Side-chain replacements in an antibody Fv against the molybdopterin synthase sulfur carrier subunit

The surface that this antibody Fv covers on the molybdopterin synthase sulfur carrier subunit consists mostly of loops, together with a small hydrophobic patch on the strands and a C-terminal tail that ends in two glycines. Every structure and outcome described here is computed, and none has been measured.

Target sequence: MTTDNTIVVKFFARLREELDTATLEIEAEPGLTAGRLLQDLAAKGGNWAQLDGAQPVMIAVNQVMTKPEKELQAGDEVAFFPPVTGG

Starting design: VH: QVQLVQSGAEVKKPGSSVKVSCKASGYTETNPAISWVRQAPGQGLEYLGIIIPDLGILNYNEKFKGRVTITADKSTSTAYMELSSLRSEDTAVYYCARSPLGTHPNDNGEVVWGQGTMVTVSS VL: DVVMTQSPLSLPVTLGQPASISCRSSQSVQNKYGLNFLYWFQQRPGQSPRRLIYKASNRSSGVPDRFSGSGSGTDFTLKISRVEAEDVGVYYCMQTLDLPFTFGQGTKLEIK

Binder residues carry the prefix VH or VL, and residues without one belong to the target. Numbering is sequential along each chain and follows no antibody scheme.

In the starting model, VH I52, VH L55 and VH I57 of CDR-H2 together cover F12, A60, M65 and F81, while CDR-H3 follows the tail. CDR-L1 lies against the loop from D52 to P56. Salt bridges join VL K32 to D52 and VL D98 to K67. Each round modifies the best design so far and is judged against it.

Round 1 combines I to F at position 52 of VH with D to Y at position 98 of VL, and the predicted effect is strongly negative. Beforehand, VH I52 rests on M65 and F81, and VL D98 pairs with K67. The variant cannot be placed reliably on the target, so its contacts are unknown. Either new ring might crowd the interface, but their effects cannot be separated.

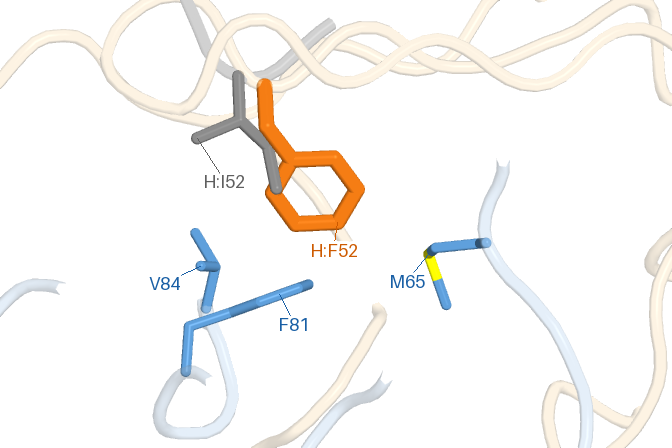
I to F at position 52 of VH, with the old side chain in gray, the new one in orange and target residues M65, F81 and V84 in blue. Each close-up shows one of several predicted models, with close polar atoms joined by dashes; a bond that most other predictions lack is treated as absent in the text.

Round 2 pairs N to M at position 31 of VH with L to I at position 35 of VL, giving a much poorer predicted binder. VH N31 only grazes A13, as VL L35 does A54 and P56. No dependable arrangement of the new complex emerges, and such marginal contacts do not explain so large a loss.

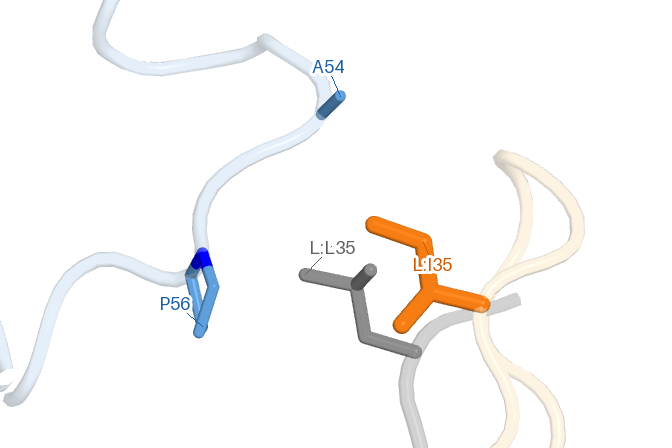
L to I at position 35 of VL, beside target A54 and P56.

In round 3, L to I at position 55 of VH and Y to G at position 33 of VL are together predicted to be neutral. Isoleucine covers F12 and F81 as leucine does. Glycine gives up the tyrosine's hydrogen bond to D52 and its packing from D52 to A54, which suggests that this ring is dispensable. The starting design stays in place.

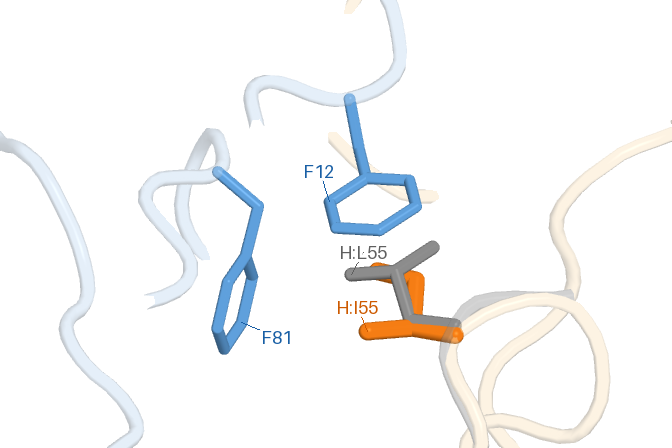
L to I at position 55 of VH, with target F12 and F81.

Round 4 makes one replacement, N to Y at position 31 of VL, and the modelled interaction gets stronger. Where asparagine scarcely reaches P56, tyrosine lies along A54, Q55 and P56. Aromatic rings pack well against proline and flat stretches of backbone, which probably explains the gain. It comes even though VH I50 and VH I52 lose their packing on M65 and VL Y33 loses its hydrogen bond to D52. This variant becomes the best design so far.

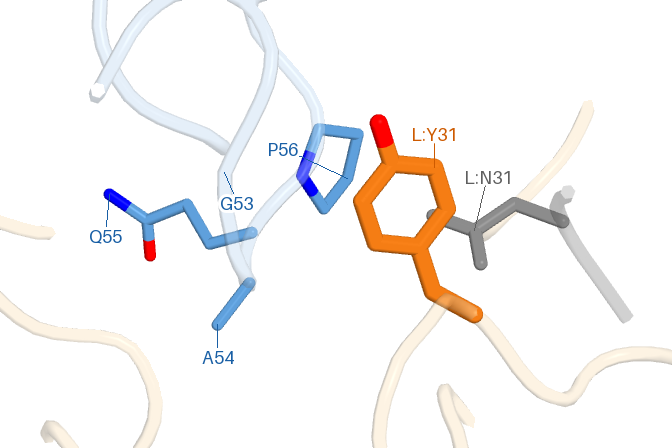
N to Y at position 31 of VL, with the target loop from G53 to P56.

Round 5 tries L to I at position 55 and G to A at position 102, both in VH, and the prediction hardly moves. Contact with F12 and F81 persists. Alanine keeps the backbone hydrogen bond to P83 and adds packing there, while VH S35 and VH H104 gain hydrogen bonds to G87 and Q55, respectively. These additions bring no evident advantage, and neither replacement is kept.

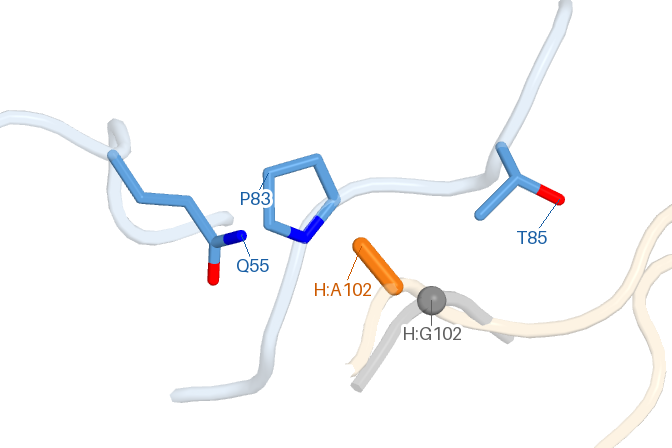
G to A at position 102 of VH, among target Q55, P83 and T85.

In round 6, T to D at position 103 of VH is neutral in the calculation. The backbone hydrogen bond from VH T103 to R14 disappears, and aspartate only brushes R14 and Q55. An acid placed near an arginine does not necessarily form a salt bridge, and the threonine stays.

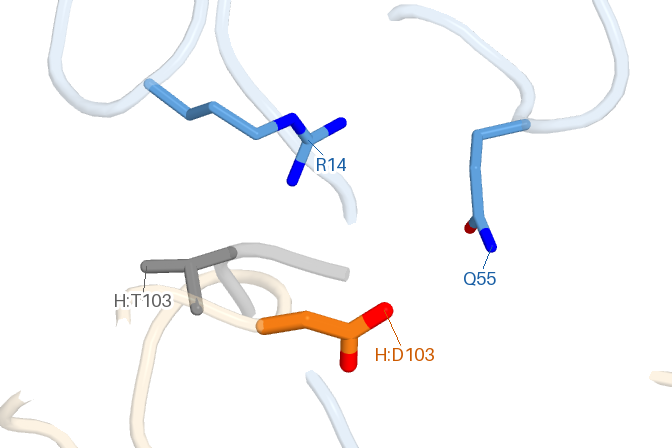
T to D at position 103 of VH, near target R14 and Q55.

Round 7, D to Y at position 107 of VH, leaves predicted binding about the same. Aspartate makes only glancing contact with T85, and tyrosine finds no consistent partner. The added ring apparently has nothing to lie against and is not retained.

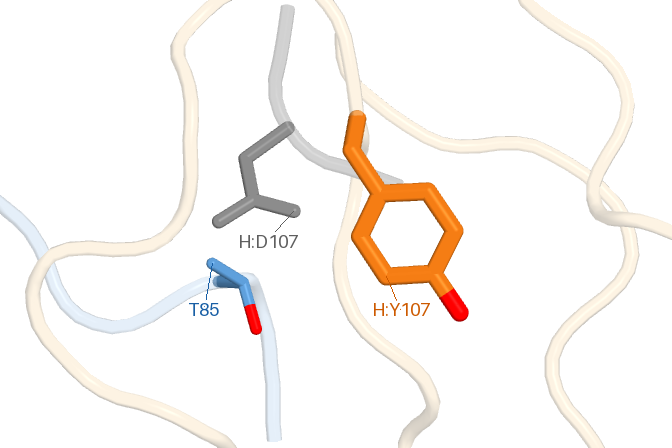
D to Y at position 107 of VH, with target T85.

Round 8 introduces S to A at position 99 of VH, which is neither favored nor disfavored by the calculation. Removing the hydroxyl removes a hydrogen bond to the G86 backbone and leaves faint contact with T85 and G86. A new bond from VH S35 to the G87 backbone may compensate. Serine remains.

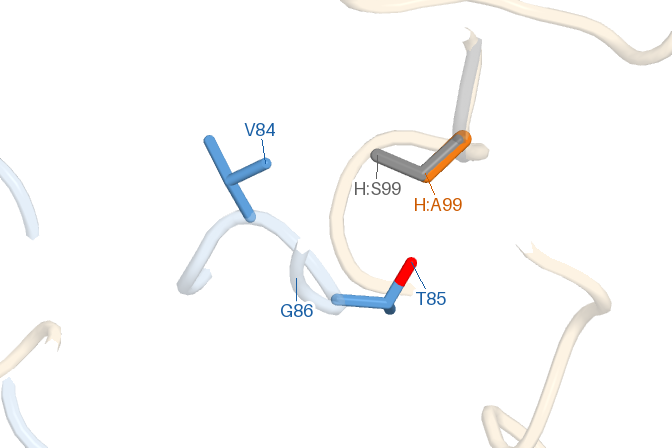
S to A at position 99 of VH, alongside target V84, T85 and G86.

Round 9 combines L to E at position 55 and I to T at position 57 of VH, with a neutral predicted effect. Both positions lose their packing on F81. Glutamate still meets F12 and gains a backbone hydrogen bond to Q63, but sits near the like charge of E77. Threonine covers A60, Q63 and M65. Gains and losses may cancel, and the pair is set aside.

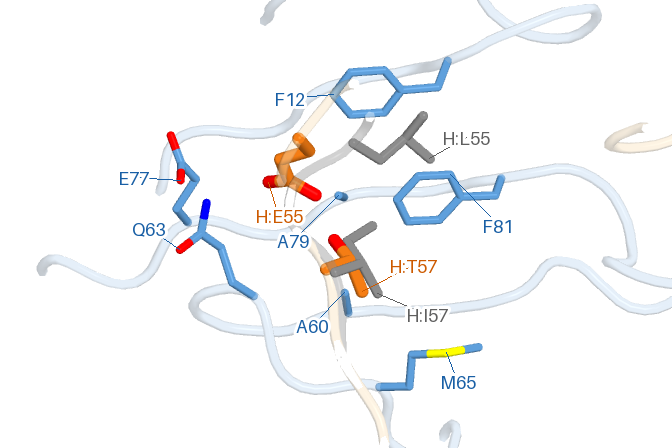
L to E at position 55 and I to T at position 57 of VH, with target F12, A60, Q63, M65, E77 and F81.

In round 10, Y to H at position 31 of VL gives a comparable predicted binder. Histidine preserves the packing on Q55 and P56 and exchanges packing on A54 for a hydrogen bond to its backbone. Either ring seems to suit this loop, and tyrosine is carried forward.

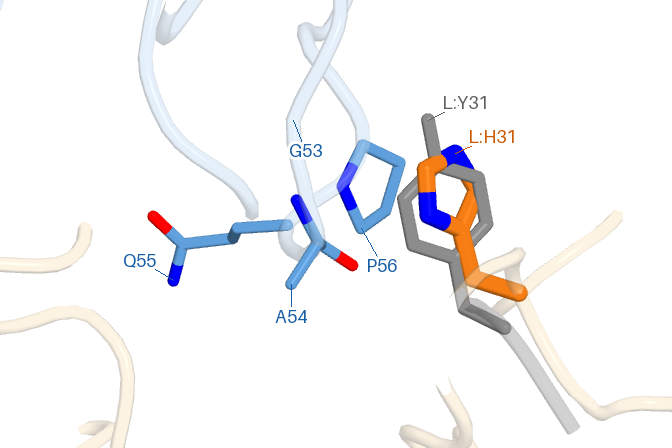
Y to H at position 31 of VL, beside target A54, Q55 and P56.

Round 11 joins H to Q at position 104 of VH with D to E at position 98 of VL, and the modelled interaction is essentially unchanged. Glutamine loses the histidine's light contact with R14 and Q55. Glutamate keeps the negative charge but not the salt bridge to K67, perhaps because of its extra length. Elsewhere, VH I50 and VH I52 return to M65. Neither replacement is adopted.

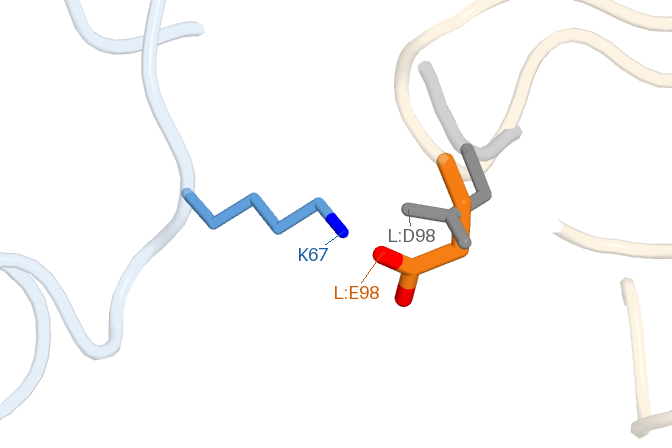
D to E at position 98 of VL, with target K67.

Round 12 brings P to R at position 100 of VH and F to Y at position 37 of VL, a pair predicted to be strongly beneficial. Arginine keeps the proline's hydrogen bond to T85, adds a bond between the two backbones and packs against that residue. Proline has no amide hydrogen, so the gain may owe more to a new backbone donor than to arginine's charge. VL Y37 covers P56 and P83 as phenylalanine does, although its contribution cannot be excluded. Nearby, VL K32 gains a hydrogen bond to the G53 backbone as VL Y33 leaves G53 and A54. Both replacements enter the best design so far.

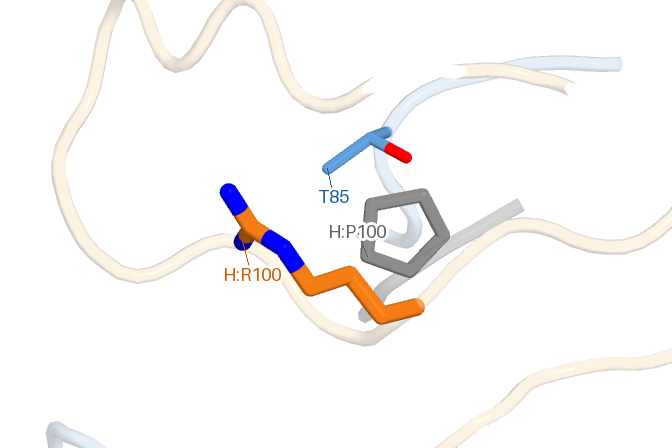
P to R at position 100 of VH, beside target T85.

With Y to R at position 37 and Y to G at position 39 of VL in round 13, the modelled interaction gets weaker. Arginine still meets P56 and hydrogen bonds to the V84 backbone, but no longer covers P83. Glycine gives up the packing on G86 and only skims G87. Lost aromatic surface against the tail is a plausible cause, though neither replacement is tested alone. Both tyrosines stay.

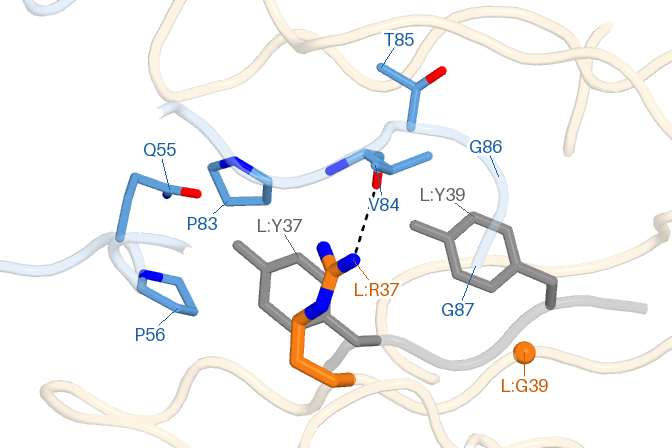
Y to R at position 37 and Y to G at position 39 of VL, with target P56 and the tail from P83 to G87.

In round 14, I to V at position 57 and G to E at position 102 of VH have a positive predicted effect. Valine keeps the isoleucine's contacts with A60, Q63, M65 and F81. Glutamate retains the backbone bond to P83, extends along P83, V84 and T85, and hydrogen bonds to Q55. VH H104 also bonds to Q55, and VL Y33 regains G53 and A54 as VL K32 releases G53. The glutamate's reach is a likely explanation, but the result belongs to the pair, and both are kept.

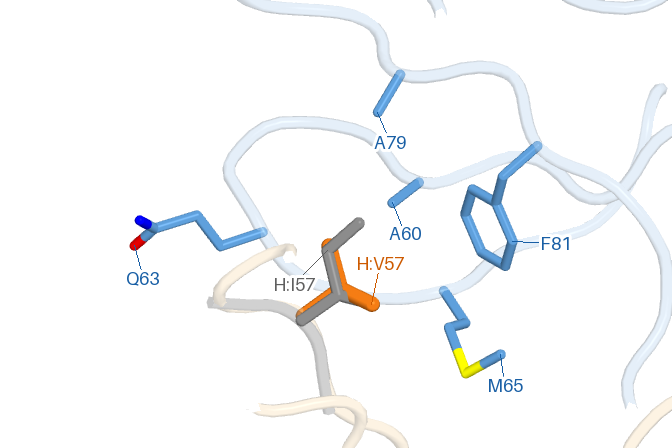
I to V at position 57 of VH, among target A60, Q63, M65 and F81.

Round 15 combines P to N at position 105 of VH with D to L at position 98 of VL and is predicted to be neutral. Asparagine settles against Q55, which proline hardly reaches, while leucine forfeits the K67 salt bridge and makes no lasting contact. As in round 11, the bridge appears dispensable or readily compensated. The pair is not carried forward.

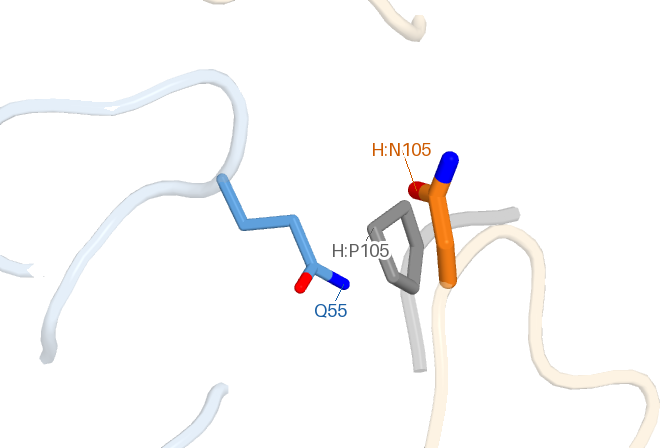
P to N at position 105 of VH, near target Q55.

The best design overall is that of round 14, a much better predicted binder than the start. It differs from the start by VH V57, VH R100, VH E102, VL Y31 and VL Y37.

Final design: VH: QVQLVQSGAEVKKPGSSVKVSCKASGYTETNPAISWVRQAPGQGLEYLGIIIPDLGVLNYNEKFKGRVTITADKSTSTAYMELSSLRSEDTAVYYCARSRLETHPNDNGEVVWGQGTMVTVSS VL: DVVMTQSPLSLPVTLGQPASISCRSSQSVQYKYGLNYLYWFQQRPGQSPRRLIYKASNRSSGVPDRFSGSGSGTDFTLKISRVEAEDVGVYYCMQTLDLPFTFGQGTKLEIK

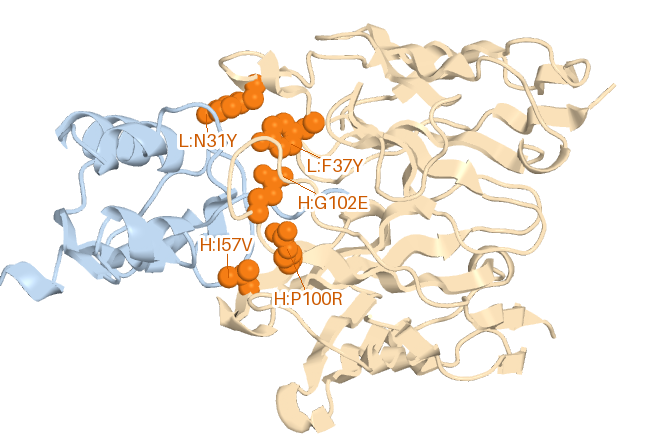
The whole final complex, with the target in pale blue, the binder in pale orange and the side chains that differ from the start as orange spheres.

Against this target, the predictions favor a binder that holds both the C-terminal tail and the loop from A54 to P56. The loop is best served by a ring at VL position 31, either tyrosine or histidine. Along the tail, the favored design has a backbone free to bond with T85 at VH position 100, a long polar side chain reaching Q55 at VH position 102, and aromatic residues at VL positions 37 and 39, although these preferences all come from paired replacements. Aliphatic residues at VH positions 52, 55 and 57 cover the patch around F81, with some polarity tolerated at the latter two.

The calculations offer little reward for the replacements tried at VH positions 103, 104, 105 and 107, and show little dependence on the K67 salt bridge. They disfavor removing the rings at VL positions 37 and 39 together. They weigh most heavily against adding rings jointly at VH position 52 and VL position 98, and against combining VH M31 with VL I35.